The starting design is an antibody Fv, a heavy and a light variable domain, set against a death-on-curing family toxin from a type II toxin-antitoxin system of unclassified Armatimonadota. All the structures and binding effects here come from computation, and none has been measured.

The target sequence, possibly one domain of the toxin: MRQPRVLSLETIISIHDGWIARKGGSLGVWEPNVLQYAHEAQFSPYYEGLFKKAANLGGRITKEHAFVDGNKRTGYSCIQRFLALNGFSFRPSFSDAYEVFRRLALGTNVPGEITYEELAQWVEANALPLLMLESYDDD

The starting heavy and light chains: VH: EVKLQESGGGLVQPGGSLKLSCATSGFILLFYEMYWVRQTPEKRLEWVAYINNTASIIYYPDTVKGRFTISRDNAKNTLYLQMSRLKSEDTAMYYCARLDKHKSLDYWGQGTTVTVSS VL: DIVLTQSPSSLSASLGDTITITCHASQNINDELSWYQQKPGNIPKLLIYKASNLQTGVPSRFSGSGSGTGFTLTISSLQPEDIATYYCQQSLTYQITFGGGTKLEIK

Structure prediction before any mutation:
């Protein structure tokens, strides 16, 4: 079994609430089903590989508006945290991440959108194995 | 069907304590911010506690701050209100209520009566 | 605290009438106002959210209007089941407050 390590629903909500505390806005879940689907993307066989899973975790939160406020920041942090749990750093430039998440938040079937496939490719392009994994076990 | 059911009310002397429970069903409690709201004998409605989804953010009005403690057990779908140092002005019907995405209280429990009398 | 002042405190009207109830906020609350109905012996029920939006299952004879500091609940074609106390509530912040209520009686 090659299941990734996942964020719990409580962890995802705690990440969101932390951003609201730091940056303002309203607490609360806007669309519970979206949040549930984003959580399930982490272990769904429909999303093959870590980068598709990460994209659908953070992407659904942002693109489908899971929370009242703070969706972009929460979506980004969830991608970063999920990849870190699974051995990857995720550190795109600020300007690149800002533009990607702005376009993601536009929604579906609109000019300038980013699709989930495009998001997964971008996530993969900006994910690097963690340097601490270079301290390999001798077997 | 969304249901909320309070319990734990009763008659208590001034200075006493009570713990209220709110059993919920028909929805996942973790996804909702919750309130305790009381209705006085004069029919005035007053909030007495707020708690967010994960219990990381909690608010009370000054009238009960330091005496009341809201908590939640998301695995058991239950909300609580611990009341201490009760006063006669705490006499009321106590409701738990669910906050919807529009910041309105869309579902209320049946209420439990707290009477503080010597 | 944001104070909500309801007028009138009580009202007597005939079946079929149209009545209005007002709620005044002590500061601008944008559209963050809800209306509740509490029938005798019953729990409060949400009628209107965000000042003017009808909650699912509420008859269309109920309507809400207003923004800023002045808000109105209108009930047209009064029915016997509309005997209740009506409350406004603001949610500009998590420190929510309620109006004093308006008791509606039908002659």
């Amino acid at each position: 079994m090659r299941q990734p390590r996942v964020l719990s629903l409580e962890t995802i909500i705690s990440i969101h609430d932390g951003w609201i505390a730091r940056k303002g806005g309203s607490l609360g879940v806007w669309e519970p089903n979206v949040l549930q689907y984003a959580h399930e993307a982490q272990f769904s066989p429909y999303y093959e590989g870590l980068f598709k899973k990460a994209a659908n975790l953070g992407g659904r939160i942002t693109k489908e508006h899971a929370f009242v406020d703070g969706n972009k920041r929460t979506g980004y942090s969830c991608i970063q945290r999920f990849l870190a749990l699974n051995g990857f750093s995720f550190r795109p430039s600020f300007s690149d991440a800002y533009e990607v998440f702005r376009r993601l938040a536009l929604g579906t079937n609109v000019p300038g959108e980013i699709t989930y496939e495009e998001l997964a490719q971008w996530v993969e392009a900006n994910a690097l194995p963690l340097l601490m994994l270079e301290s390999y076990d001798d077997d | 069907e969304v249901k909320l059911q309070e319990s734990g009310g009763g008659l208590v002397q001034p200075g006493g304590s009570l713990k209220l429970s709110c059993a919920t069903s028909g929805f996942i409690l973790l996804f909702y911010e919750m309130y305790w709201v009381r209705q006085t004998p004069e029919k005035r409605l007053e909030w007495v506690a707020y708690i967010n989804n994960t219990a990381s953010i909690i608010y009370y009005p000054d009238t009960v701050k330091g005496r009341f403690t809201i908590s939640r057990d998301n695995a058991k779908n239950t909300l609580y209100l611990q009341m201490s140092r009760l006063k006669s002005e705490d006499t009321a019907m106590y409701y738990c209520a669910r906050l919807d995405k529009h910041k309105s209280l869309d579902y209320w429990g049946q209420g439990t009566t707290v009477t503080v009398s010597s | 605290d944001i104070v909500l002042t309801q007028s009138p405190s009580s009202l007597s009207a005939s079946l079929g009438d149209t009545i209005t109830i007002t709620c005044h906020a002590s500061q601008n609350i944008n559209d963050e106002l809800s209306w509740y109905q509490q029938k005798p012996g019953n729990i409060p029920k949400l009628l209107i959210y965000k000042a003017s939006n009808l909650q699912t299952g509420v008859p269309s004879r109920f309507s809400g209007s207003g923004s800023g500091t002045g808000f109105t609940l209108t009930i047209s074609s009064l029915q016997p089941e509309d005997i209740a106390t009506y409350y406004c509530q603001q949610s500009l912040t998590y420190q929510i407050t309620f109006g004093g209520g308006t008791k509606l009686e039908i002659k």

Numbering runs sequentially along each chain and follows no antibody scheme. The heavy chain makes the main contacts. In CDR-H1, heavy L30 lies against target L9, E10 and I13 on a helix, while heavy F31 reaches across target L9, I13, P32, L35 and Q36. In CDR-H2, heavy N52 hydrogen bonds to target D17, and heavy N53 and T54 rest on target I13.

The rest of the site is a target loop. Heavy E33 and I57 meet its L27, and heavy K103, in CDR-H3, hydrogen bonds to that residue's backbone. Heavy K101 and H102 lean on target W30, with K101 also forming a salt bridge to target E31.

Each design below is compared with the parent sequence, meaning the best one up to that point.

## Heavy 31, 33 and 101

Are heavy F31M, E33H and K101N together expected to enhance affinity or reduce it? They are expected to reduce it sharply, and the model cannot place this design on the target with confidence.

The swaps remove the ring that spans the target's helices, alter a neighbor of target L27 and take away the charge paired with target E31. Any of these could matter, and this design cannot separate them.

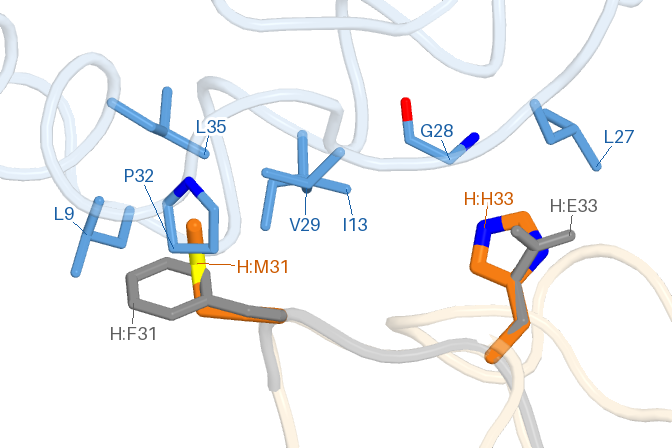
Heavy F31M and E33H laid onto the parent's pose near target L9, I13, L27 and P32, with old side chains in gray, new ones in orange and target residues in blue. In every panel, a dashed line is a polar contact in that particular model; a bond that most other predictions lack is treated as absent in the text.

## Heavy 28, 30 and 54

In which direction do heavy I28G, L30R and T54D push binding? Steeply downward, by prediction, and no reliable pose emerges.

Heavy I28 only grazes target Q36, but heavy L30 and T54 both sit on the hydrophobic target I13. Putting charges at both positions plausibly spoils that packing, and an aspartate at heavy 54 would also be near the acidic target E10 and D17.

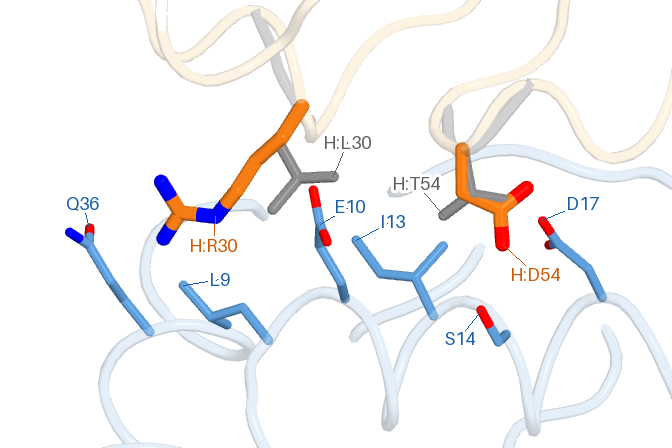
Heavy T54D and L30R laid onto the parent's pose beside target L9, E10, I13 and D17.

## Charge at heavy 101

Is heavy K101E worth making? Probably not: binding is predicted to fall a long way, and the pose becomes uncertain.

The lysine lies along target W30 and pairs with target E31. Glutamate would replace that attraction with repulsion, the likely reason this single swap costs so much.

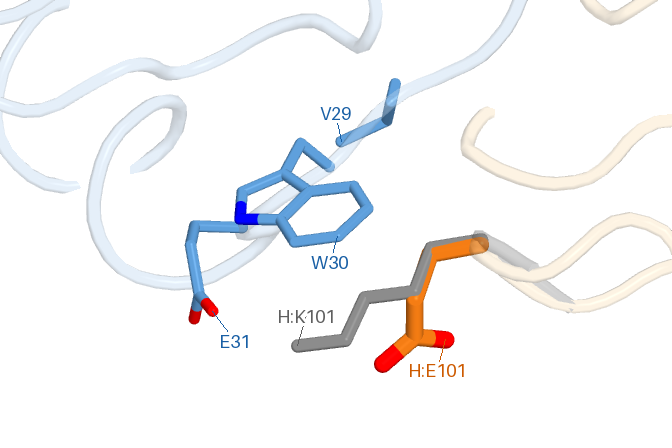
Heavy K101E laid onto the parent's pose next to target V29, W30 and E31.

## Heavy 54 and 101

Would heavy T54I with K101R be expected to raise or lower binding? Raise it, most likely, and this design becomes the parent sequence.

Where threonine meets only target I13, isoleucine covers target E10, I13 and S14. Arginine keeps the lysine's packing on target W30 and its salt bridge to target E31, and adds a hydrogen bond to the W30 backbone. Heavy S56 also gains a hydrogen bond to target D17. Both swaps look useful, though neither is tested alone.

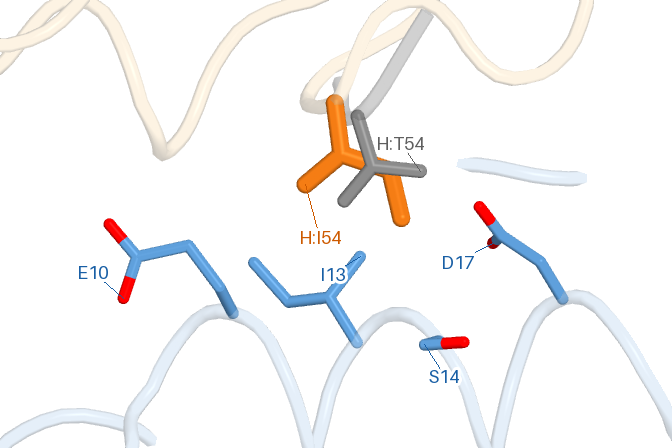
Heavy T54I against target E10, I13, S14 and D17.

## Heavy 31 and 54

Do heavy F31L and I54S strengthen the hold on the target? No, the modelled binding gets weaker.

Leucine at heavy 31 touches target P32 and Q36 but loses the phenylalanine's contact with target L9 and L35. Serine at heavy 54 gives up the packing along the helix and hydrogen bonds to target D17, while heavy S56 loses its own bond there. The design seems to shed hydrophobic contact for no net polar gain.

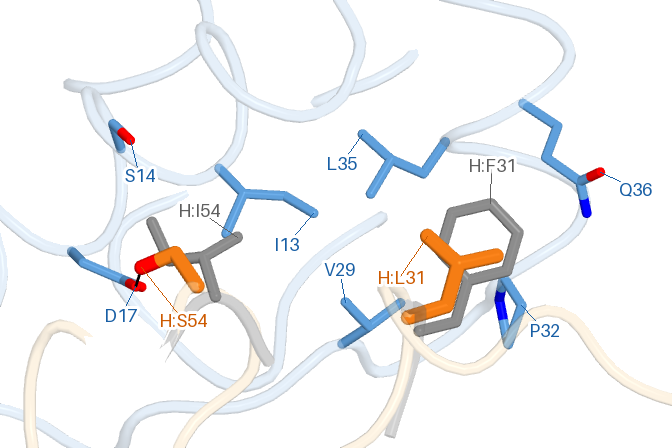
Heavy F31L and I54S with target I13, D17, P32, L35 and Q36.

## Heavy 53 and 101

Does the antibody bind better with heavy N53M and R101Y? No, it is predicted to bind far worse, with no dependable pose.

Tyrosine cannot reproduce the arginine's salt bridge to target E31, which makes it a natural suspect. Methionine also changes a residue resting on target I13, so the cause may be shared.

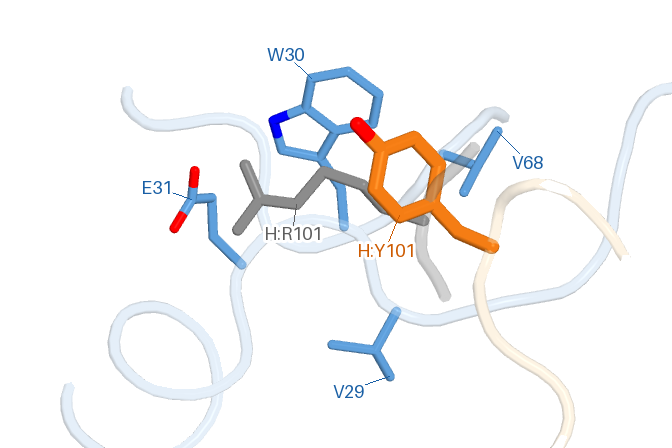
Heavy R101Y near target V29, W30, E31 and V68.

## Heavy 57

Should heavy I57V enhance affinity or reduce it? It is expected to enhance it, and the valine joins the parent sequence.

Valine is a carbon smaller than isoleucine, and both pack against target L27. The contacts do not explain the gain.

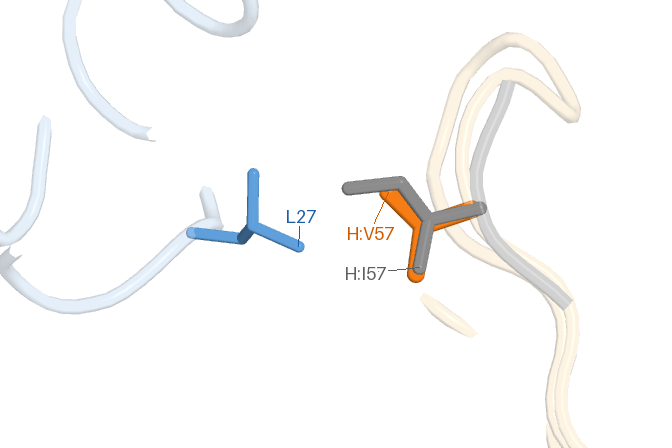
Heavy I57V beside target L27.

## Heavy 33 and 54, light 94

Which way do heavy E33F, heavy I54V and light Y94R move binding? Far downward in the prediction, which yields no trustworthy pose.

In the parent sequence, light Y94 in CDR-L3 both packs on target L27 and hydrogen bonds to its backbone, a role arginine may fill poorly. Phenylalanine adds bulk where heavy E33 just brushes target L27 and G28, and valine trims the side chain lying on the helix. Their separate effects are unknown.

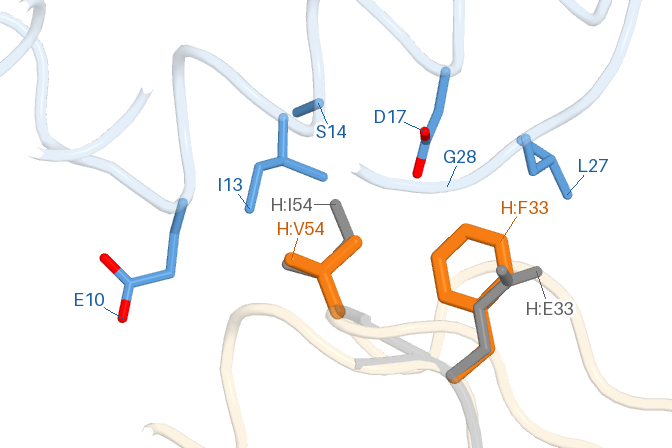
Heavy I54V and E33F laid onto the parent's pose near target E10, I13, S14, L27 and G28.

## A ring at heavy 30

What about heavy L30Y, is it worth it? Probably not, since a large drop in binding is predicted.

Leucine nestles against target L9, E10 and I13, whereas tyrosine keeps only E10. Losing the hydrophobic partners suggests that a large, flat ring does not fit this stretch of helix.

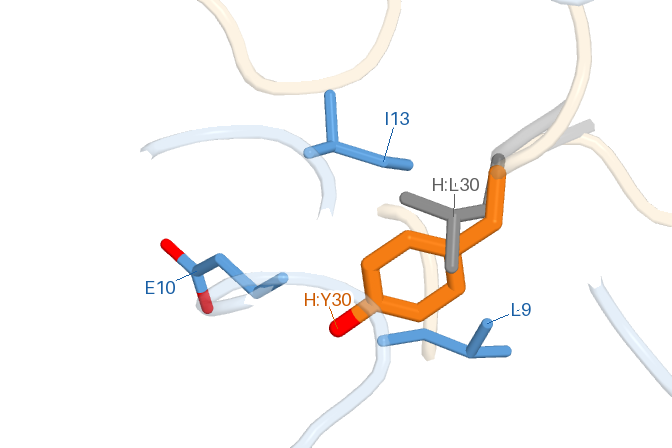
Heavy L30Y with target L9, E10 and I13.

## A ring at heavy 101

Relative to the parent sequence, would heavy R101F be expected to raise or lower binding? It is predicted to lower it, and by a lot.

Phenylalanine does find surface to cover, on target V29, W30 and P32. But the salt bridge to target E31 and the hydrogen bond to the W30 backbone are gone, and packing apparently cannot replace them. Every design without a positive charge at heavy 101 fares badly.

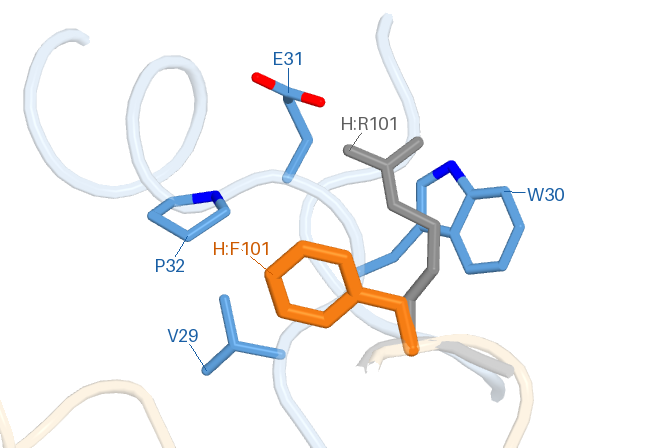
Heavy R101F among target V29, W30, E31 and P32.

## Heavy 30 and 103

Do heavy L30V and K103R tighten the antibody's grip? No, computed binding is much weaker.

The shorter valine reaches target L9 but no longer E10 or I13. Arginine at heavy 103 loses the lysine's hydrogen bond to the target L27 backbone and finds no stable replacement, and light Y94 lets go of L27 too. These chemically mild swaps come with losses on both helix and loop.

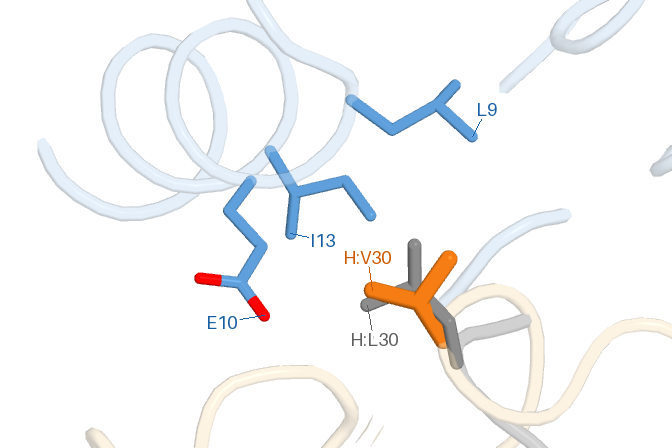
Heavy L30V next to target L9, E10 and I13.

## Heavy 56 and 57

Is the target bound better with heavy S56Y and V57I? No, far worse, according to the model.

The small serine hydrogen bonds to target D17, while tyrosine merely skims target S14. Isoleucine at heavy 57 still meets target L27, but it undoes an earlier predicted gain. Both swaps probably contribute.

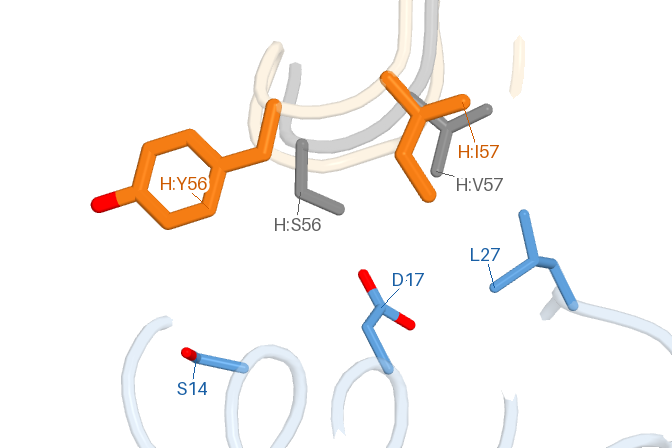
Heavy S56Y and V57I near target S14, D17 and L27.

## Heavy 28, 30 and 100

Are heavy I28R, L30I and D100N expected to be affinity-enhancing or affinity-reducing? They are expected to be enhancing, and all three pass into the parent sequence.

Isoleucine at heavy 30 preserves the leucine's packing on target L9, E10 and I13. Arginine at heavy 28 only brushes target L9 and Q36, and heavy 100 has no lasting target contact before or after. The contacts offer no clear explanation. The binder does become more positive, which might suit this acidic site, but no single swap can take the credit.

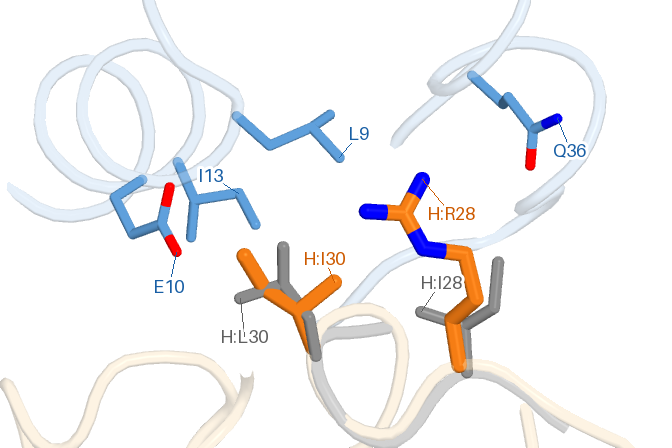
Heavy L30I and I28R with target L9, E10, I13 and Q36.

## Heavy 50 and 52

Where do heavy Y50W and N52D send binding? Sharply downward, the prediction says.

Tryptophan sits more fully on target L27 than tyrosine does. Aspartate, though, replaces a hydrogen bond to target D17 with a negative charge close to that acid. Heavy H102 also loses target W30, and light Y94 loses target L27. Repulsion is a likely cause, and the larger ring may disturb the loop contacts as well.

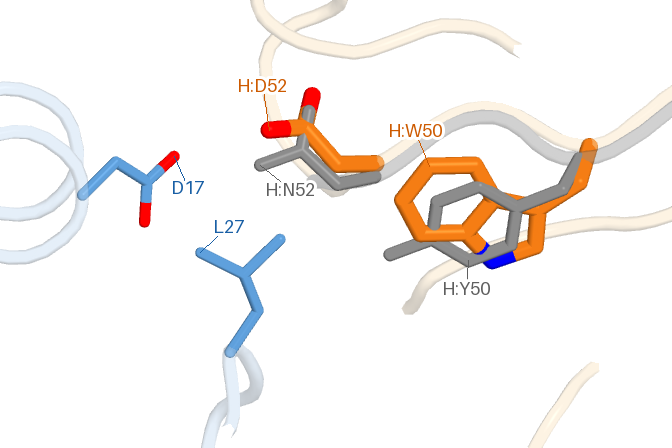
Heavy N52D and Y50W beside target D17 and L27.

## Heavy 32 and 54

Are heavy Y32Q and I54Q worth having? Probably not; binding is predicted to fall.

Glutamine at heavy 32 loses the tyrosine's contact with target P32. At heavy 54, glutamine keeps target E10 and I13 and hydrogen bonds to the E10 backbone, but drops S14. Elsewhere, heavy R28 gains a hydrogen bond to target Q36 and heavy E33 settles on target L27, while heavy F31 leaves Q36 and heavy N53 leaves I13. The new contacts seem not to repay the lost packing.

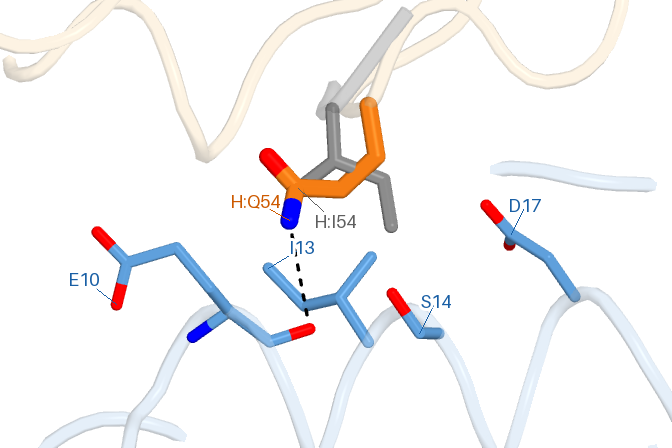
Heavy I54Q against target E10, I13, S14 and D17.

## What this target wants

The best design carries heavy I28R, L30I, T54I, I57V, D100N and K101R, with the light chain unchanged. It is predicted to bind far better than the start, and its interface is modelled with confidence.

Its sequence: VH: EVKLQESGGGLVQPGGSLKLSCATSGFRLIFYEMYWVRQTPEKRLEWVAYINNIASVIYYPDTVKGRFTISRDNAKNTLYLQMSRLKSEDTAMYYCARLNRHKSLDYWGQGTTVTVSS VL: DIVLTQSPSSLSASLGDTITITCHASQNINDELSWYQQKPGNIPKLLIYKASNLQTGVPSRFSGSGSGTGFTLTISSLQPEDIATYYCQQSLTYQITFGGGTKLEIK

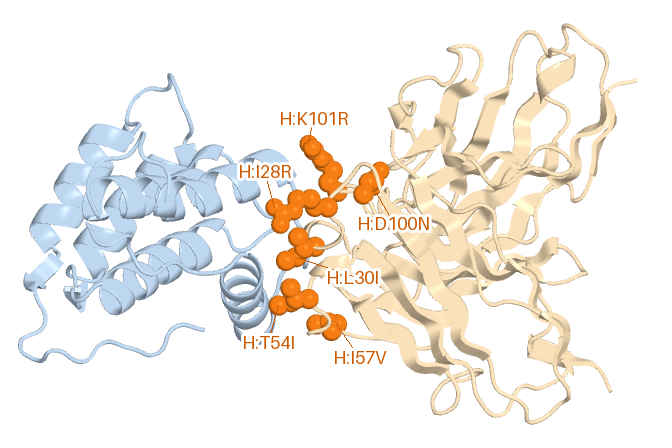
The whole final complex, with the target in pale blue, the binder in pale orange and side chains that differ from the start as orange spheres.

On the target's helices, the predictions favor well-fitted hydrophobic side chains: isoleucine or leucine at heavy 30 and isoleucine at heavy 54 around target I13, and the rings of heavy F31 and Y32 against target P32. Target D17 is best met by small, neutral hydrogen bond donors, heavy N52 and S56.

On the target's loop, they favor a positive charge at heavy 101 facing target E31, with arginine also bonding to the W30 backbone and heavy H102 resting on W30. Around target L27, they prefer valine to isoleucine at heavy 57, and the best design keeps heavy K103 and light Y94 on the backbone.

The predictions argue against acids facing target E31 or D17, rings at heavy 30, 56 or 101, and giving up helix packing for a hydrogen bond. The clearest warnings are at heavy 30 and 101, where swaps are made alone; the others rest on designs with several changes at once.